# Fitting a minibinder to a Rap1a domain

How does a small protein grip a surface where oily and polar groups sit side by side? Our target, a Rap1a immunity protein domain-containing protein from Gammaproteobacteria, posed that problem. Aromatic rings offered surface to bury, but covering their polar neighbours meant taking away water and supplying something in return.

The target: MSILSRVIGTRKIFIVSLLWTLSASLPAQDVQGNYNVMGLGNNSCSAYVHEHAAHAAYYLSWLAGYMTAYNYTQEDTYSIFSETKNVMQIETWLLDYCKFNGEETFEQATKSLIRNMKYFRIRSKE

The starting binder, 65 residues long: MTLLEIADEVVPSASPEVFEAMKELSWEFGGRPLPESDLKRIAAYAKAGKPKELVELHEEIKRAA

Predicted complex (target, then binder):
């Protein structure tokens, strides 16, 4: 058996193993990377800023559902917000973001909040 | 550069005190732009492991806003 035959055989096994691990770990959207945003998450940041005074509870309820799904689906995550007891901090953060990003959706603002806070998440209930 | 990029770089290996200081900065300023000079100072203190300086800088930026 030549050295070349062993290298070729080993490379094929490595490629198959790598493909299996990549496929098993990727989250799914449609095949083009699209997904539907339901409810108030599809409203613009501009709408959120204008409506916040009258409709804050509706946006917070949407946010709570989104964050629960995040906590449930993400590995090593008990809660995305280590200090989420203070609703006013969450609202201030999102209002600030949305004032500078009025064309984005509320769901996009929520994703940005998650990216900014993920390193500070509570990993375990204990 | 952004506060998120600074946090991505420094938080995984940060001391507990730098971790907490960066968390407070991210909650207060993560949703809005900061001057580049403030961001450079935050990065320098975080990389140098200087949590007291980060806390003082946080209060300085807050007063300027």
């Amino acid at each position: 058996m030549s050295i070349l035959s062993r290298v070729i055989g080993t490379r094929k096994i490595f490629i198959v193993s790598l493909l299996w691990t990549l496929s098993a770990s990727l989250p799914a959207q449609d095949v083009q990377g699209n997904y539907n945003v339901m409810g108030l998450g599809n409203n613009s940041c501009s709408a959120y800023v204008h409506e916040h005074a009258a409709h804050a509870a509706y946006y917070l309820s949407w946010l709570a559902g989104y964050m629960t799904a995040y906590n449930y689906t993400q590995e090593d995550t008990y809660s995305i917000f280590s200090e989420t007891k203070n609703v006013m901090q969450i609202e201030t953060w999102l209002l600030d973001y949305c004032k500078f990003n009025g064309e984005e959706t509320f769901e996009q603002a929520t994703k940005s909040l998650i990216r900014n806070m993920k390193y500070f998440r509570i990993r375990s209930k204990e | 550069m952004t506060l998120l990029e600074i946090a991505d770089e420094v938080v995984p290996s940060a001391s507990p005190e730098v971790f907490e200081a960066m968390k407070e900065l991210s909650w207060e300023f993560g949703g809005r732009p900061l001057p580049e000079s403030d961001l450079k100072r935050i990065a320098a203190y975080a990389k140098a492991g200087k949590p007291k300086e980060l806390v003082e800088l946080h209060e300085e930026i807050k007063r300027a806003a």

The binder met the target through two helices and their adjoining loops. Target helices presented I90, W93, D96, Y97, R115, N116 and M117, while loops supplied F81, Y119 and F120. Every substitution was in the binder, and each design was built on the best so far, the working design. All the structures and binding changes you will meet were predicted by computer, and none was observed in an experiment.

## Design 1: F19->D/G30->N

The binder's F19, in its second helix, lay against target Y119 and F120, while loop residue G30 grazed W93 and N116. In this variant, the predicted bond with the target was far weaker than in the starting design. No reliable pose emerged. Putting a charge against two rings was probably costly, though losing the flexible glycine may also have mattered.

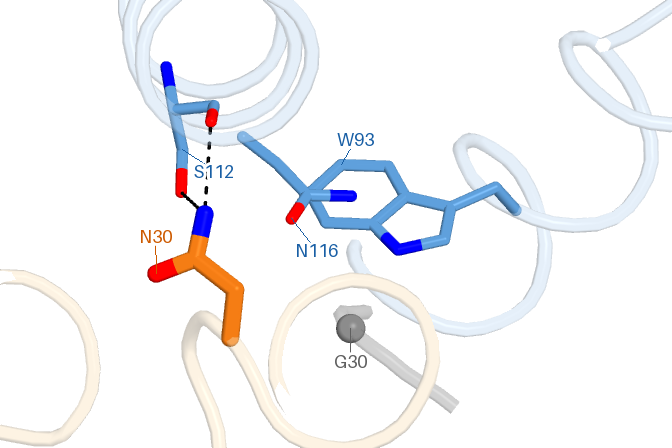
G30->N near target W93, S112 and N116, with the old side chain gray, the new one orange and target residues blue. Only one of the repeated predictions is pictured each time, with dashes for its possible hydrogen bonds; some don't hold up in repeat predictions, and the text doesn't count them.

## Design 2: I6->L/K23->R

I6, in the first helix, had no steady target contact, and K23, in the second, rested on target F120. With these substitutions, the complex was predicted to form much less readily. R23 still touched F120, L6 stayed clear, and binder S26 gained a backbone hydrogen bond to target N116. The contacts did not explain the loss.

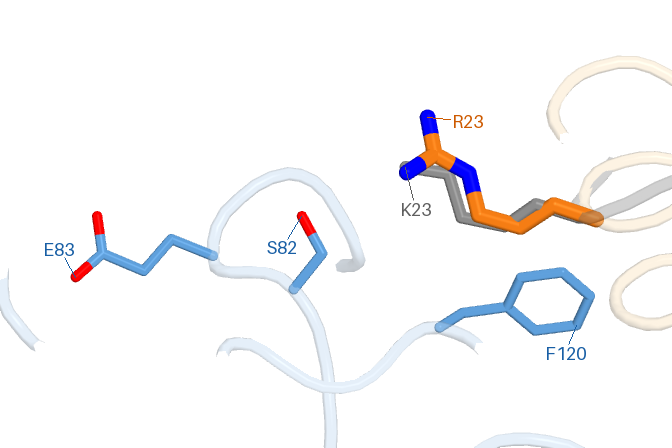
K23->R with target S82, E83 and F120.

## Design 3: K23->L/E24->L/G31->E

Here K23 was replaced along with E24, which had no steady partner, and loop residue G31, which hydrogen-bonded to target Y97, backbone to backbone. Introducing the three sharply lowered predicted affinity. The binder had no convincing placement. A glutamate near target D96 might have been repelled, but the leucines could not be excused.

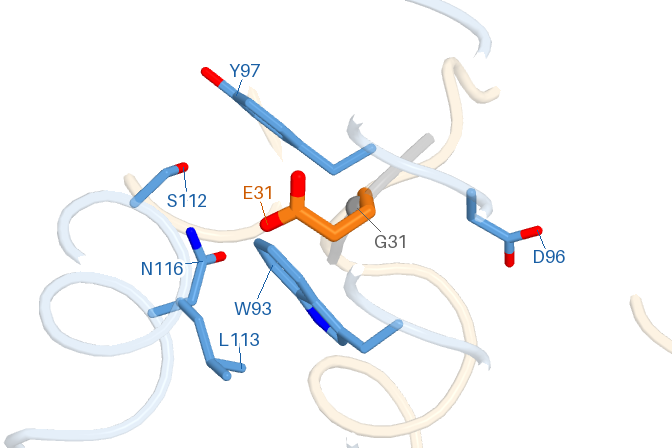
G31->E laid onto the earlier pose, among target W93, D96, Y97 and N116.

## Design 4: V11->K/W27->V/R32->V

V11 touched target Y119 and F120, and R32 touched D96 and F100. W27 reached from the second helix to F81, Q89, I90, L113 and M117. The variant's computed bond with the target was much weaker, and its pose uncertain. Valine could hardly fill the space of a tryptophan, and lysine probably suited the rings poorly.

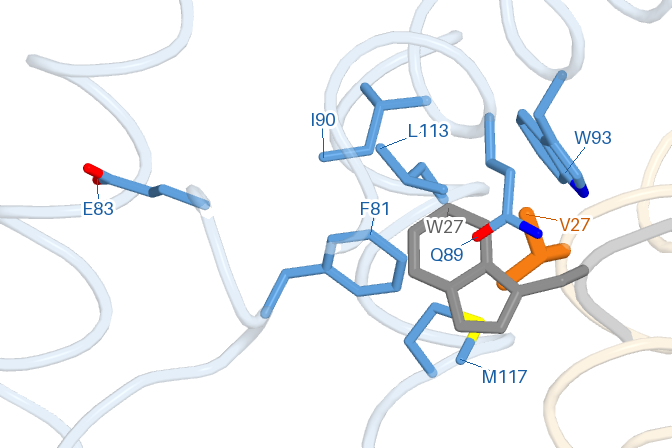
W27->V among target F81, Q89, I90, W93, L113 and M117.

## Design 5: V11->A/K23->Q/E28->R

V11 and K23 shared target F120, while E28 only brushed D96. After these substitutions, the complex was expected to form far less readily. A11 kept Y119 but lost F120, and Q23 and R28 kept the old contacts. Binder D8 gained salt bridges to target R115 and K118, yet binder L4 and P12 lost their packing. Exposed ion pairs apparently could not repay that.

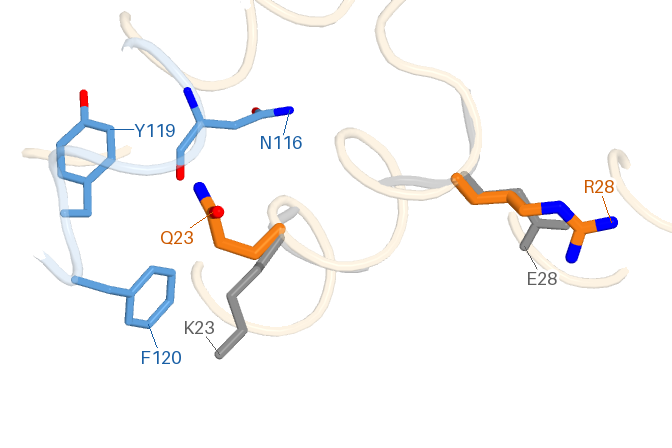
K23->Q/E28->R with target N116, Y119 and F120, the old binder laid onto the new pose.

## Design 6: P12->L/P33->E

These loop prolines leaned on target Y119 and F100, respectively. Replacing them cut predicted affinity severely. Neither new residue held a steady contact, and binder R32 left target D96. Proline restricts the backbone, so the loops may have lost useful shape as well as packing.

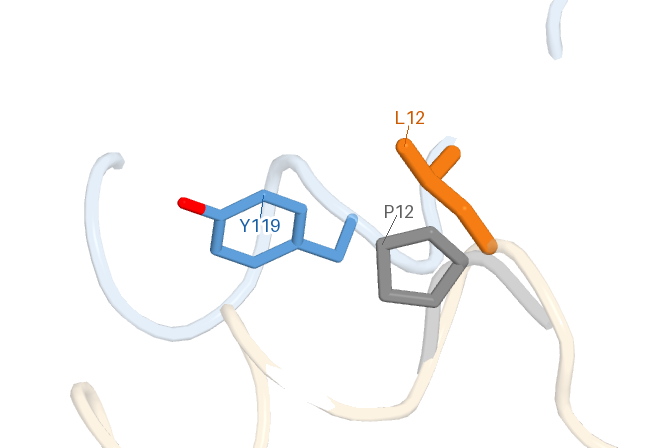
P12->L beside target Y119.

## Design 7: S26->V/G30->Y

S26 made a backbone hydrogen bond to target W93 and touched F120, while G30 skimmed W93 and N116. This variant's modelled bond was far weaker than the working design's. No pose could be trusted. Both replacements added bulk, so crowding was a plausible cause.

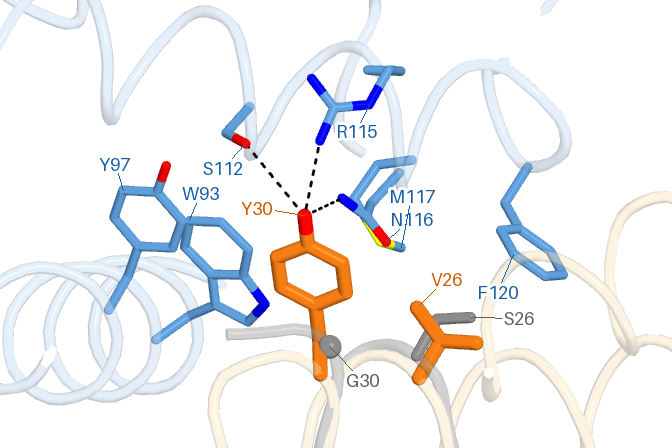
S26->V/G30->Y near target W93, Y97, N116 and F120.

## Design 8: K23->E/G31->H

K23 still lay on target F120, and G31 still held the backbone of Y97. With this pair, the complex was predicted to form more readily. E23 hydrogen-bonded to target S82 and packed against M117 and F120. H31 gave up the glycine's bond, but lay against W93 and Y97 and hydrogen-bonded to N116.

Notice the exchange: binder D8, V11 and P12 lost interactions with target Y119, while binder A7 gained Y119 and F120. Histidine's polar ring plausibly suited this mixed patch, though glutamate may have shared the credit. Both substitutions entered the working design.

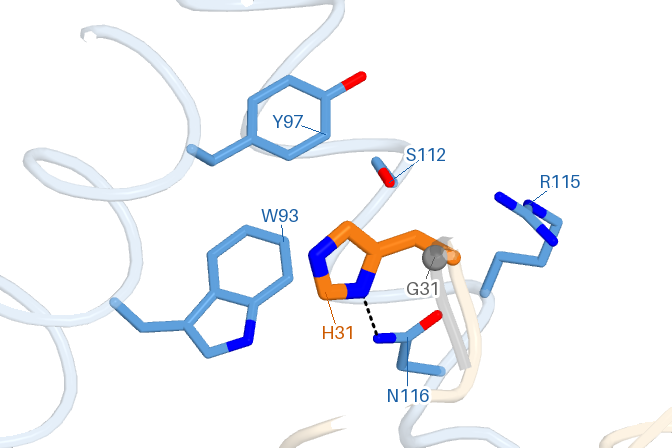
G31->H with target W93, Y97 and N116, the old binder laid onto the new pose.

## Design 9: L4->M/V11->A/G30->P

In the first helix, L4 contacted target R115 and N116, and V11 now touched only F120. G30 barely reached N116. Introducing these substitutions greatly reduced computed affinity. With no dependable pose to inspect, we could only suspect that proline distorted the loop or alanine left a gap.

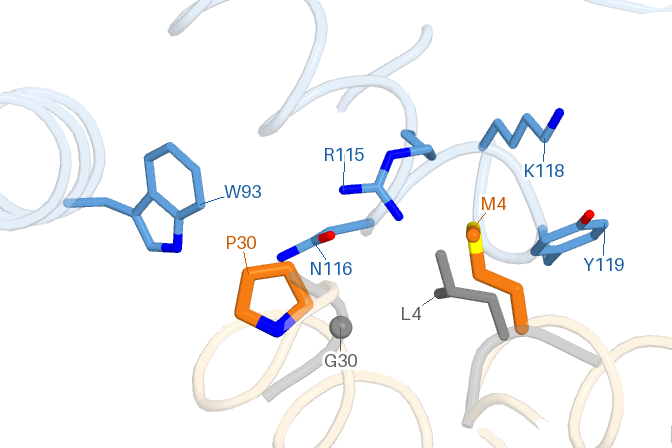
L4->M/G30->P laid onto the earlier pose, near target W93, R115, N116 and Y119.

## Design 10: F19->K/E23->V/W27->L

F19 rested on target F120, and E23 held S82, M117 and F120. W27 now lay among K85, Q89, I90, W93, L113 and M117. The variant's predicted bond was much weaker, and its placement unresolved. Two large rings and a hydrogen-bonding group had gone at once, and any might have mattered.

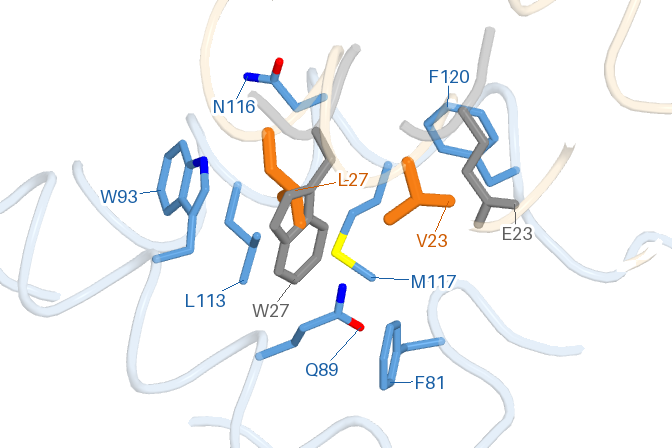
E23->V/W27->L among target F81, Q89, W93, M117 and F120.

## Design 11: F19->N/E23->I/W27->F

The same three residues, spanning the target from F120 to I90, received different replacements. The complex was expected to form far less readily. Again there was no credible pose. Keeping a ring at 27 was not enough in this company, perhaps because phenylalanine is smaller, or because asparagine covered F120 poorly.

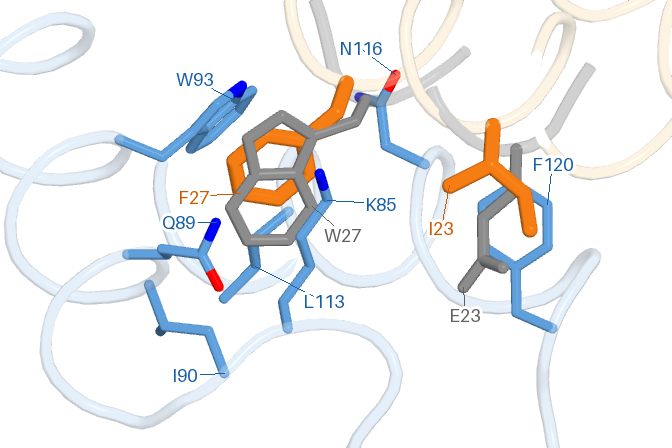
E23->I/W27->F near target K85, I90, W93 and F120.

## Design 12: E23->T/E24->Y/W27->I

Beside E23 on target S82 and W27 in its pocket, E24 now formed a salt bridge with target K85. Replacing all three lowered predicted affinity steeply. The pose was undetermined. Besides removing the ion pair, this put two beta-branched residues into a helix, which may have destabilized it.

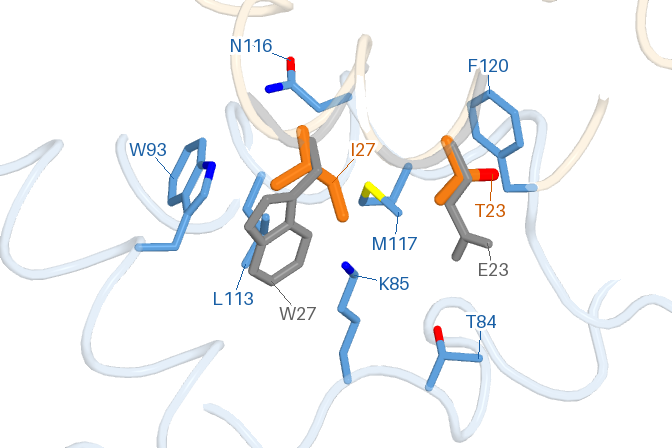
E23->T/W27->I laid onto the earlier pose, near target K85, W93, M117 and F120.

## Design 13: E23->V/W27->L

This repeated design 10 but left F19 on target F120, changing only the residues that met S82 and the I90 pocket. The computed bond was far weaker than in the working design, with no settled pose. So this pair sufficed for the loss, and the missing tryptophan surface was the likelier cause.

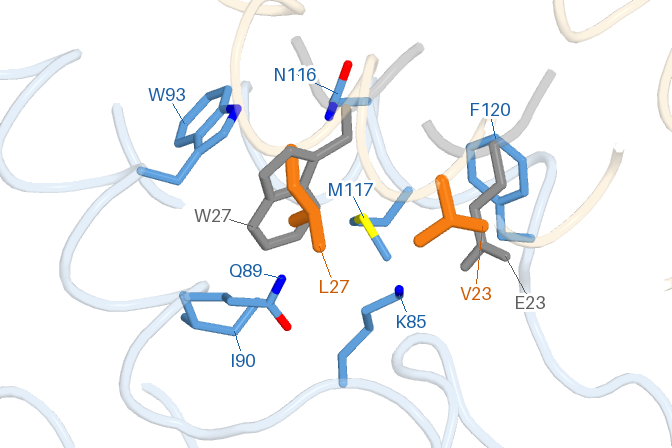
E23->V/W27->L among target K85, Q89, I90, W93 and M117.

## Design 14: L4->V/A7->S/E24->Q

L4 touched target R115 and N116, A7 touched Y119 and F120, and E24 paired with K85. With these substitutions, the complex was predicted to form more readily. V4 added Y119 to its contacts, S7 kept only Y119, and Q24 merely grazed Q89. Binder V11 regained Y119, and binder S26 exchanged its bond to N116 for one to W93.

The smaller valine may have let the first helix settle against Y119, although no substitution was tested alone. Both the K85 salt bridge and E23's bond to S82 were gone, so neither seemed essential. All three substitutions were carried forward.

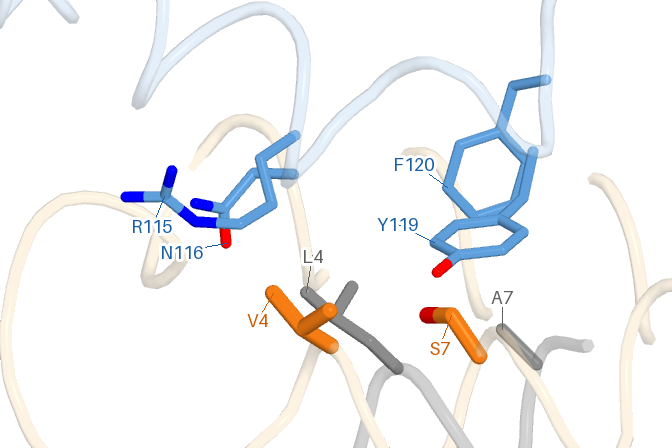
L4->V/A7->S with target R115, N116, Y119 and F120.

## Design 15: S7->F/F19->L/H31->G

S7 met target Y119, F19 met F120, and H31 now lay across W93, D96 and Y97. Introducing these changes lowered modelled affinity greatly. F7 reached both Y119 and F120, and G31 recovered its backbone bond to Y97. But L19 scarcely reached F120, and binder V11 lost it. Thinner packing on that ring and at position 31 probably outweighed the gains.

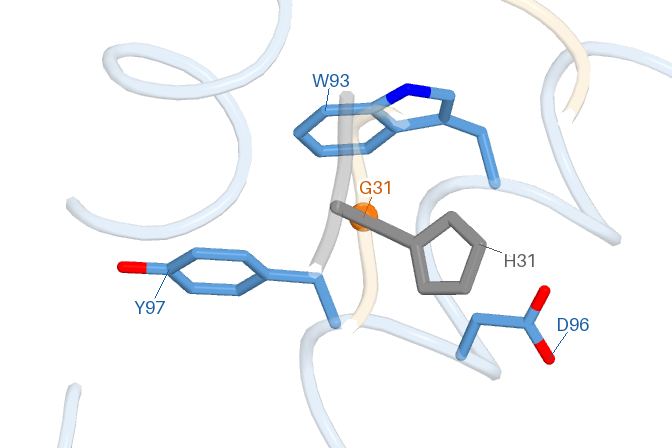
H31->G beside target W93, D96 and Y97.

## Design 16: F19->Y/H31->F

F19, on target F120, and H31, on W93, D96 and Y97, each received another ring. The variant's predicted bond was much weaker. Both kept their partners, and Y19 added a hydrogen bond to the backbone of F120. Binder V4 lost Y119 and S26 traded W93 for N116, but such shifts hardly explained so large a drop.

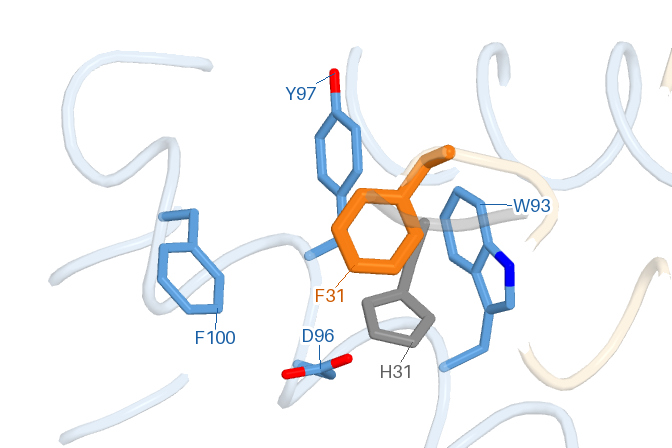
H31->F with target W93, D96, Y97 and F100.

## Design 17: M22->F/W27->L

M22, in the second helix, leaned on target F120, while W27 contacted F81, N86, Q89, I90 and M117. After both substitutions, the complex was expected to form far less readily. No reliable pose was found. Leucine probably underfilled the pocket, and a new ring at 22 did not compensate.

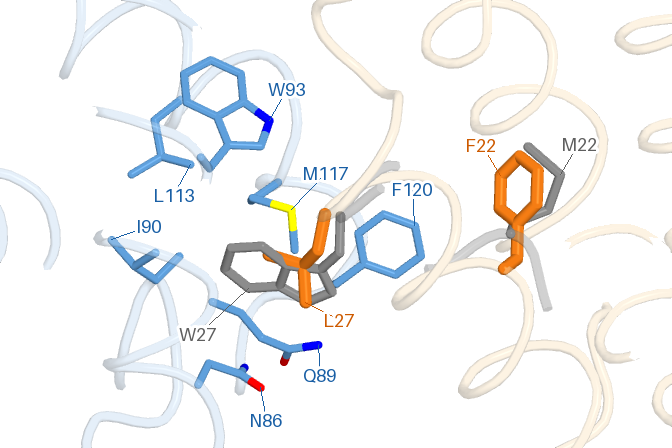
M22->F/W27->L among target N86, Q89, I90, M117 and F120.

## Design 18: S7->V/F19->L/E23->R

S7 lay on target Y119, with F19 and E23 on F120. Introducing this trio reduced predicted affinity sharply. V7 touched both rings and R23 kept F120, but L19 hardly reached it, and binder V11 and S26 lost it. As in design 15, enlarging 7 while shrinking 19 seemed to disturb the packing around F120.

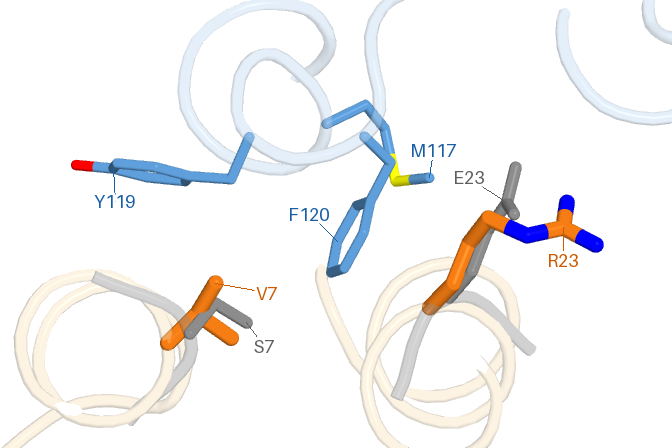
S7->V/E23->R near target M117, Y119 and F120.

## Design 19: M22->L/H31->P

M22 contacted target F120, and H31 covered W93, D96 and Y97. In this variant, the predicted bond was about as strong as in the working design. Both replacements kept those contacts, while binder R32 gained F100 and S26 lost F120. Compact packing at 31 may thus have mattered more than histidine's hydrogen bonding. Neither substitution was adopted.

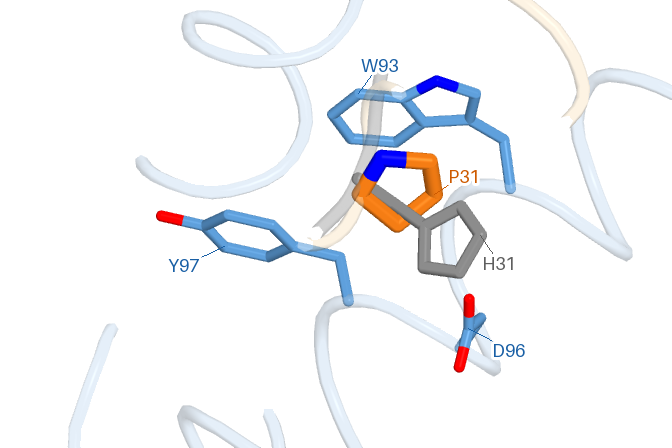
H31->P beside target W93, D96 and Y97.

## What this target wanted

The best overall was design 14, carrying L4->V/A7->S/K23->E/E24->Q/G31->H. It had a confidently modelled interface and was predicted to bind far better than the start.

Its sequence: MTLVEISDEVVPSASPEVFEAMEQLSWEFGHRPLPESDLKRIAAYAKAGKPKELVELHEEIKRAA

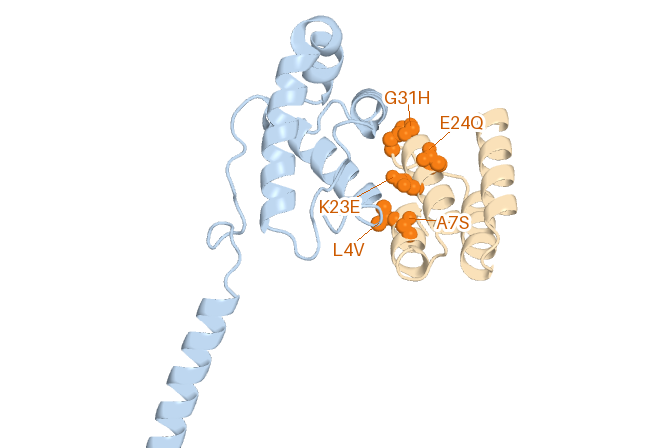
The whole complex, with the target pale blue, the binder pale orange and side chains that differ from the start as orange spheres.

Because substitutions always came in groups, the lessons for single positions remained inferences. The predictions favored tryptophan at binder position 27, against target F81, N86, Q89, I90 and M117. They favored surrounding target F120 with V11, F19, E23 and a methionine or leucine at 22. Modest side chains, V4 and S7, joined D8 and V11 on target Y119. S26 supplied a backbone bond to target W93, and a compact ring at 31, histidine or proline, covered W93, D96 and Y97.

The predictions argued against shrinking W27 or V11, replacing F19 or G30, enlarging S7, putting arginine at 23 or removing both loop prolines. Extra salt bridges and hydrogen bonds were no guarantee. Above all, the models favored a close fit around the target's aromatic rings and a well-filled pocket at position 27.